Engineer: The target is nucleoside triphosphate pyrophosphatase from Legionella pneumophila.

Target sequence: MSKFLQQKPIILASSSTIRHKLMKSLGLDFLVVPSNCNEEEIKTRHNSDELVKLGITLAKIKALDVSQHYPEHYIIAADQLCIADKRVFNKPLNHQTAVSHLRELSGKQHQQIACLCIVKESKILWQYHETATLTLHHLSEKTIEAYLQAEKPYQSCGAYQYEGLGKWLFKEVQGSEDTILGLPLMPLVNALVNLKVVGI

Starting binder: SEEERIIERMLRRLREMLAEAQAELAAIRASGDQSASARGLIAMLEWEIKALQQIIRNYERMLAAVRRAQ

Backbone model:
């Protein structure tokens, strides 16, 4: 177990392998306990200008769900929204939908909004959001098909994996890679220091 | 007991959050706002309220179990 500066027990309330990797890169010792929230219900029905509020609400509820069973742990939860033209792009789940999503995003600007929350004993200790703005190349049908066959990103919002081959799709990116991947590390590090979960 | 007091404190915090969400939902409905933004916010609050109610029910069961064990 890591002893590097960590003072308090941590839980990551996420099943995301990329968020797990980002947390490990900080040298933190933590448990992974996914929430049991039915977040798919609200994401498939929601199409609103209040998308940051949606993402923060989802992160809060996931953290509270886990906190009920782990009152002594600092629960870190996150939610990610992929947005273009005020529309949320959920996980495509299949090839045909992924083709449709990439066609719609092609040649356009869209946003990835990372929303974070830290909870202990059902108390919201910190919440935060950050936005990355990404612009795709104009993608031909052949490029879309080649990319999807190579990466099969059907569990990733926006139908791409930025951490993998997805970088080839983008003309321009404004914002940190950590934000695009779903866990802005510097704000999280500062929050953990301020809460004395990590001692400097 | 200390365990009972911890659960009671956590439950109080959750009930405050629930009451705040319910008040916000009531205010939007009373406003008569029919915009896409208002409809989206209503849907989110209804989902949040349902999620909080389930978490509160879980805590109520835990509290009852702790009290019976004493």
């Amino acid at each position: 177990m890591s002893k590097f500066l960590q003072q308090k027990p941590i839980i990551l309330a996420s099943s995301s392998t990329i968020r797990h990797k980002l947390m490990k890169s900080l040298g933190l010792d933590f448990l992974v306990v996914p929430s049991n929230c039915n977040e798919e219900e609200i994401k498939t029905r929601h199409n609103s200008d209040e998308l940051v509020k949606l993402g923060i609400t989802l992160a809060k509820i996931k953290a509270l769900d886990v906190s009920q069973h782990y009152p002594e742990h600092y629960i870190i939860a996150a939610d990610q929204l992929c947005i273009a033209d005020k529309r949320v792009f959920n996980k495509p789940l299949n090839h045909q939908t992924a083709v449709s999503h990439l066609r719609e995003l092609s040649g356009k600007q869209h946003q990835q909004i990372a929303c974070l929350c830290i909870v202990k004993e059902s108390k919201i200790l910190w919440q935060y959001h950050e936005t990355a703005t990404l612009t795709l190349h104009h993608l031909s049908e052949k490029t879309i098909e080649a990319y999807l066959q190579a990466e099969k990103p059907y569990q990733s919002c926006g139908a791409y994996q930025y951490e993998g081959l997805g970088k080839w799709l983008f003309k321009e990116v404004q914002g940190s890679e950590d934000t695009i991947l779903g866990l802005p590390l510097m704000p999280l590090v500062n929050a953990l220091v301020n809460l004395k979960v990590v001692g400097i | 007991s200390e365990e009972e007091r911890i659960i009671e404190r956590m439950l109080r915090r959750l009930r405050e959050m629930l009451a705040e969400a319910q008040a916000e939902l009531a205010a939007i409905r009373a406003s008569g706002d029919q915009s896409a933004s208002a409809r989206g916010l209503i849907a989110m609050l209804e989902w949040e309220i349902k999620a909080l109610q389930q978490i509160i029910r879980n805590y109520e069961r835990m509290l009852a179990a702790v009290r019976r064990a004493q």

Analyst: All structures and outcomes here come from computed predictions of the interface, not from measurements.

Engineer: The first candidate changes the binder's arginine 13 to histidine and leucine 41 to asparagine. What happens?

Analyst: The modelled interface improves slightly, making this the template, the best design so far. His13 keeps arginine's hydrogen bond to the backbone of target Glu121 and loses the salt bridge, but may ease repulsion from target Lys123. Position 41 shifts from target Lys53 to Glu50. Either mutation could be responsible.

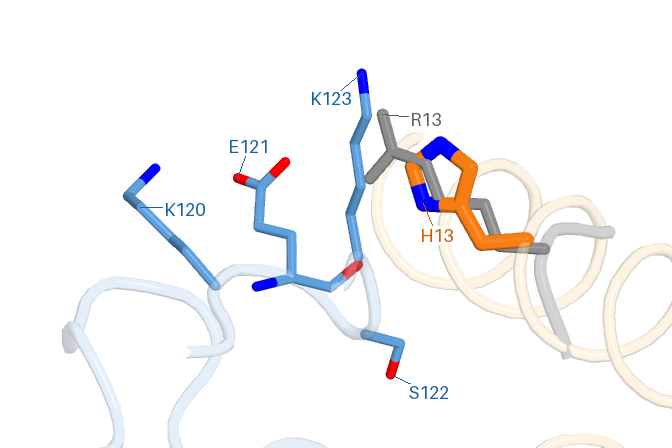
Arginine 13 to histidine, with the old side chain gray, the new one orange, and target Lys120 through Lys123 blue. Each close-up shows one of several predicted models, with close polar atoms joined by dashes; the text follows the consensus of the predictions, so the two can differ.

Engineer: What about serine 37 to histidine, methionine 44 to aspartate and tryptophan 47 to isoleucine?

Analyst: Predicted affinity falls sharply, and the binder cannot be placed reliably. In the template, Met44 lies against target His46, Lys53, Leu54 and Thr57, while Trp47 covers target Ile42, Leu58 and Ile61. Adding charge and removing a large ring probably suit this largely nonpolar surface poorly.

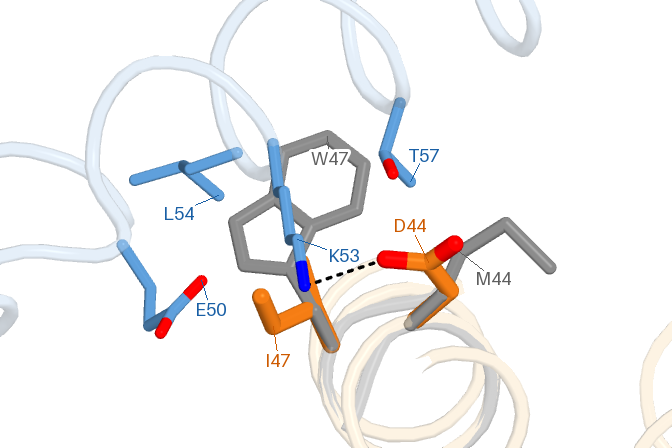
Tryptophan 47 to isoleucine and methionine 44 to aspartate near target Lys53, Leu54 and Thr57, with the old binder overlaid on the new pose.

Engineer: And alanine 36 to glutamate with serine 37 to asparagine?

Analyst: Predicted affinity holds steady, so the template stays. Asn37 adds hydrogen bonds to target Asp49, but Met44 leaves target Thr57 and Trp47 loses its bond to the backbone of target Asn38. These changes may cancel.

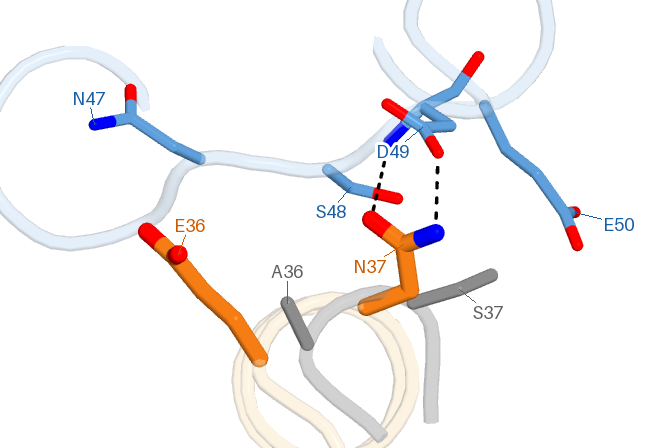
Serine 37 to asparagine and alanine 36 to glutamate beside target Asn47 and Asp49.

Engineer: Next, glutamate 20 to lysine, alanine 36 to arginine and asparagine 41 to aspartate?

Analyst: The modelled interface is about as good as the template's, and none is kept. Arg36 and Asp41 form salt bridges with target Asp49 and Lys53 respectively, perhaps offset by binder Glu24 losing its own bridge to that lysine. Position 20 makes no lasting contact either way.

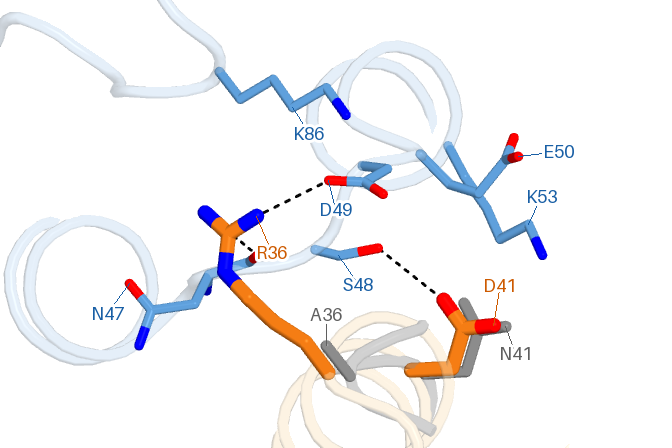
Asparagine 41 to aspartate and alanine 36 to arginine near target Asp49 and Lys53.

Engineer: What does asparagine 41 to aspartate do alone?

Analyst: Predicted affinity falls. Neutral Asn41 rests against target Glu50, whereas aspartate puts a negative charge beside it, so repulsion is the likely cause.

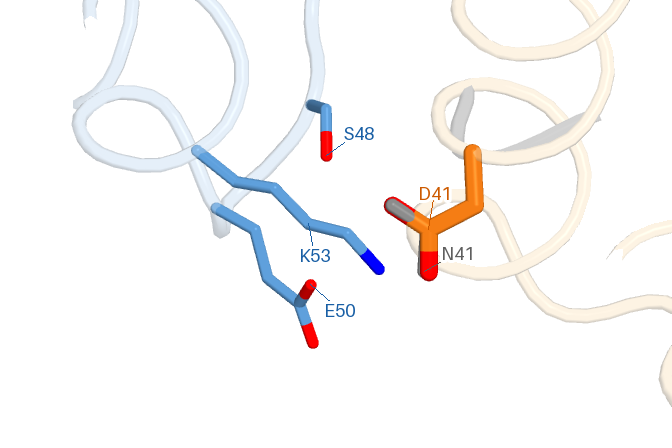
Asparagine 41 to aspartate among target Ser48, Glu50 and Lys53.

Engineer: How about histidine 13 to methionine with asparagine 41 to tyrosine?

Analyst: The modelled interface deteriorates badly, leaving no dependable binding geometry. Methionine's side chain cannot replace histidine's hydrogen bond to target Glu121, and tyrosine adds bulk by target Glu50, but this candidate cannot separate the two.

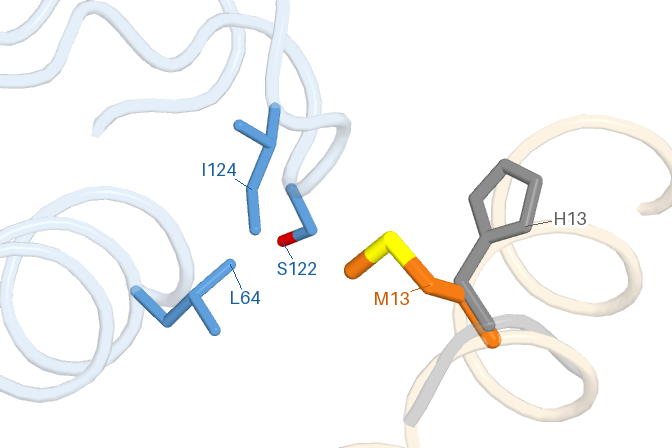
Histidine 13 to methionine near target Leu64, Ser122 and Ile124, with the old binder overlaid on the new pose.

Engineer: And just methionine 44 to glutamine?

Analyst: Predicted affinity falls steeply, and the binder's placement becomes uncertain. Glutamine is similar in length, but its polar amide may be poorly accommodated where methionine meets target Leu54 and its neighbours.

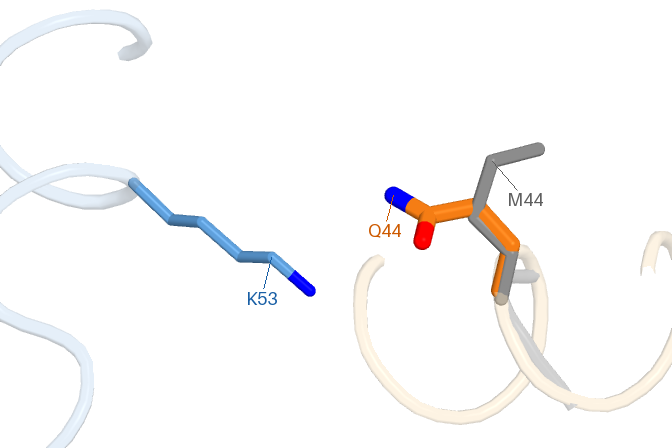
Methionine 44 to glutamine near target Lys53, with the old binder superimposed on the new pose.

Engineer: What of methionine 10 to histidine, methionine 44 to serine and tyrosine 59 to serine?

Analyst: The modelled interface deteriorates. His10 gains a hydrogen bond to target Ser122 but gives up packing against Pro71, and Ser44 only grazes the surface methionine covered. Ser59 bonds to target Gln68, while tyrosine's bond to target Ser122 and binder Asn58's bond to Gln68 disappear. No single loss can be blamed.

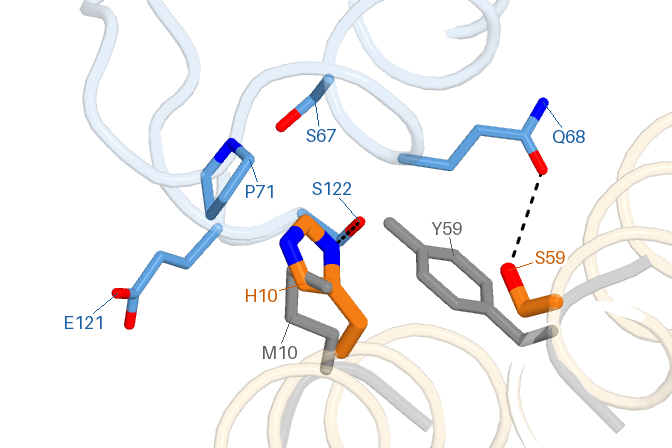
Methionine 10 to histidine and tyrosine 59 to serine around target Gln68, Pro71 and Ser122.

Engineer: Histidine 13 to aspartate with isoleucine 55 to tyrosine?

Analyst: There is a large fall in predicted affinity, with no trustworthy pose. Aspartate may repel target Glu121, and tyrosine may be too bulky where Ile55 fits against target Leu64 and Gln68.

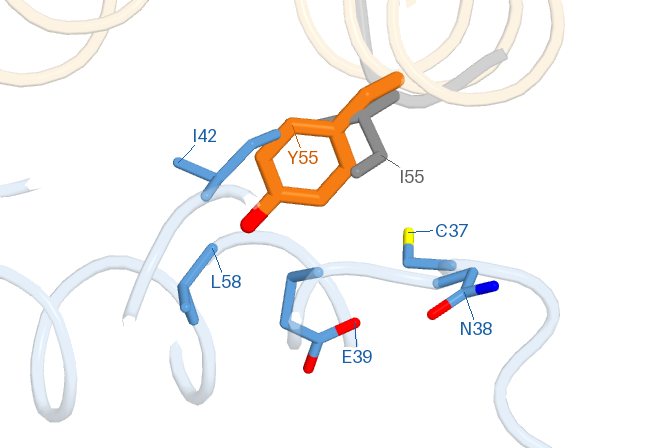
Isoleucine 55 to tyrosine near target Asn38, Ile42 and Leu58, with the old binder overlaid on the new pose.

Engineer: What about alanine 36 to glutamate, lysine 50 to arginine and methionine 62 to arginine?

Analyst: Predicted affinity rises slightly, and all three enter the template. Arg50 makes a salt bridge with target Glu41, where lysine had no stable partner. Arg62 hydrogen-bonds to the backbone of target Gln68, which methionine only brushed. Glu36 remains at the fringe, so the arginines are plausible contributors, though neither is tested alone.

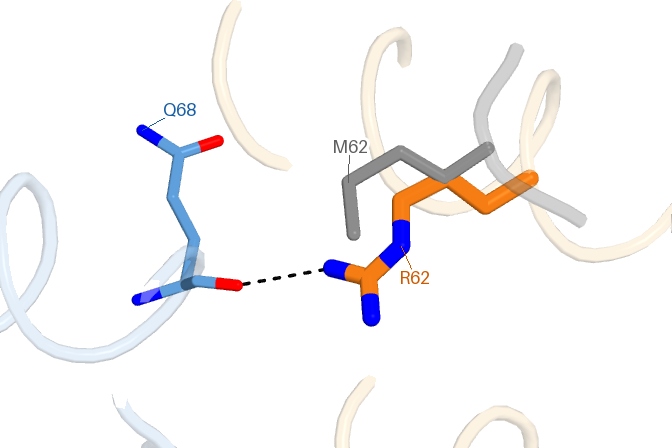
Methionine 62 to arginine beside target Gln68.

Engineer: Then serine 37 to lysine and asparagine 41 to tyrosine?

Analyst: Predicted affinity is essentially unchanged, so neither is kept. Lys37 pairs with target Glu50 and Tyr41 lies against target Glu50 and Lys53, but Trp47 loses its contacts with target Asn38 and Glu41. Tyrosine seems tolerable here, which casts some suspicion on Met13 in the earlier pairing.

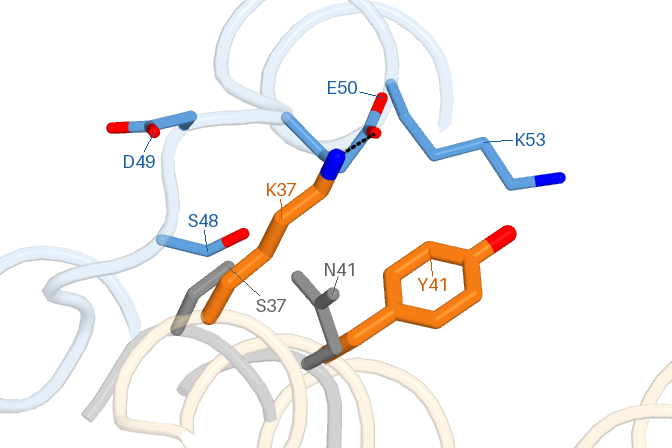
Asparagine 41 to tyrosine and serine 37 to lysine near target Glu50 and Lys53.

Engineer: And methionine 44 to tyrosine, alanine 51 to methionine and asparagine 58 to tyrosine?

Analyst: The modelled interface deteriorates severely, and no reliable arrangement emerges. All three enlarge side chains already touching the target, at Leu54, Ile61 and Gln68 respectively, so crowding is a reasonable guess.

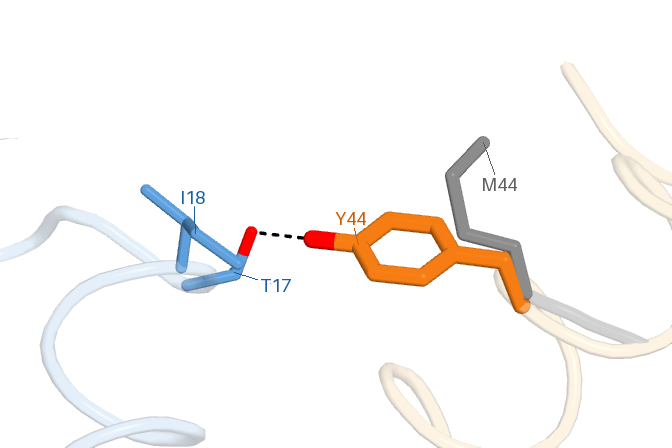
Methionine 44 to tyrosine near target Thr17 and Ile18, with the old binder superimposed on the new pose.

Engineer: What does tyrosine 59 to asparagine do?

Analyst: The modelled interface improves, and this becomes the template. The local contacts do not explain it: Asn59 scarcely reaches target Gln68 and loses the bond to target Ser122. Removing the ring may let other residues settle, since binder Ile6 now packs against target Pro71, and Arg62 against Gln68.

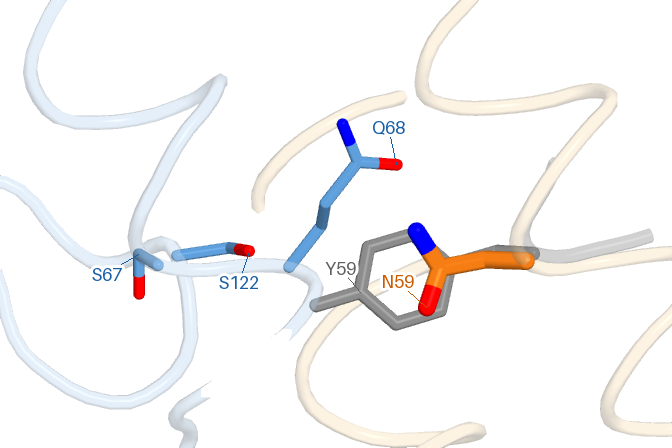
Tyrosine 59 to asparagine among target Ser67, Gln68 and Ser122.

Engineer: And methionine 44 to serine by itself?

Analyst: Predicted affinity stays level, and Met44 remains. Serine gives up packing against target Lys53, Leu54 and Thr57 but hydrogen-bonds to target His46, while binder Ser37 gains a bond to target Glu50. On this template, a small polar residue can apparently compensate.

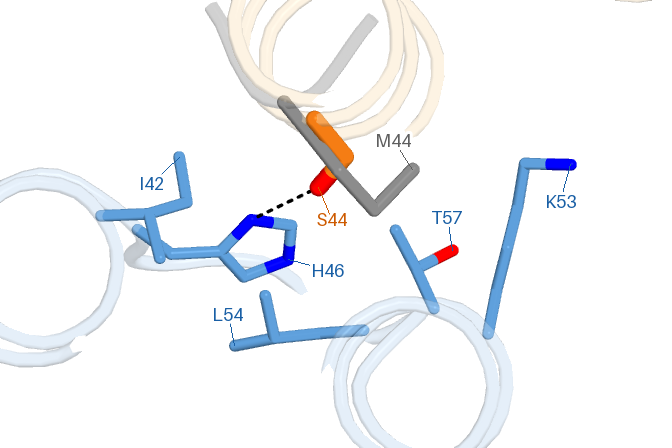
Methionine 44 to serine near target His46, Lys53, Leu54 and Thr57.

Engineer: Which candidate is best overall?

Analyst: The one carrying His13, Glu36, Asn41, Arg50, Asn59 and Arg62. Its interface is confidently predicted and ranks far above the start.

Final binder: SEEERIIERMLRHLREMLAEAQAELAAIRASGDQSESARGNIAMLEWEIRALQQIIRNNERRLAAVRRAQ

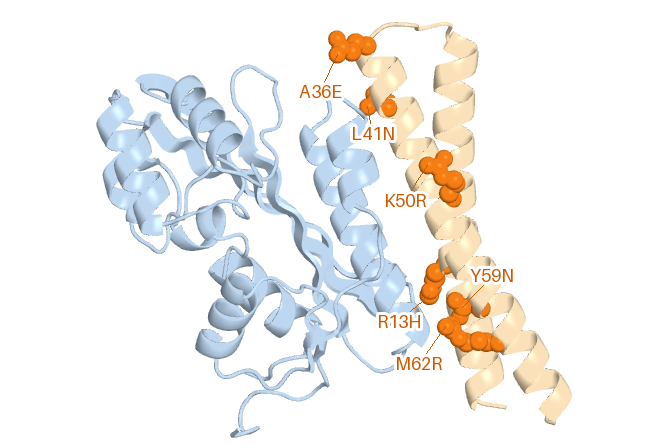
The final complex, with the target pale blue, the binder pale orange and side chains differing from the start as orange spheres.

Engineer: What does this target want from a binder?

Analyst: The predictions favor a nonpolar core. Binder Met44, Trp47, Ala51, Leu52 and Ile55 cover target Ile42, Leu54, Leu58, Ile61 and Leu64, and binder Met10, Leu14 and Met17 extend that surface. Around it, they favor hydrogen-bonding side chains: histidine at 13 for the backbone of target Glu121, neutral asparagine at 41 beside target Glu50, and Asn58 and Arg62 for target Gln68. Binder Arg9, Glu24 and Arg50 complement the charges of target Glu121, Lys53 and Glu41, and position 59 does better with asparagine than tyrosine.

They disfavor aspartate alone at 41 and glutamine at 44, although serine at 44 can be tolerated. Replacing His13 or Trp47, or adding bulk at 44, 51, 55 or 58, also looks risky, though that evidence comes only from combined mutations.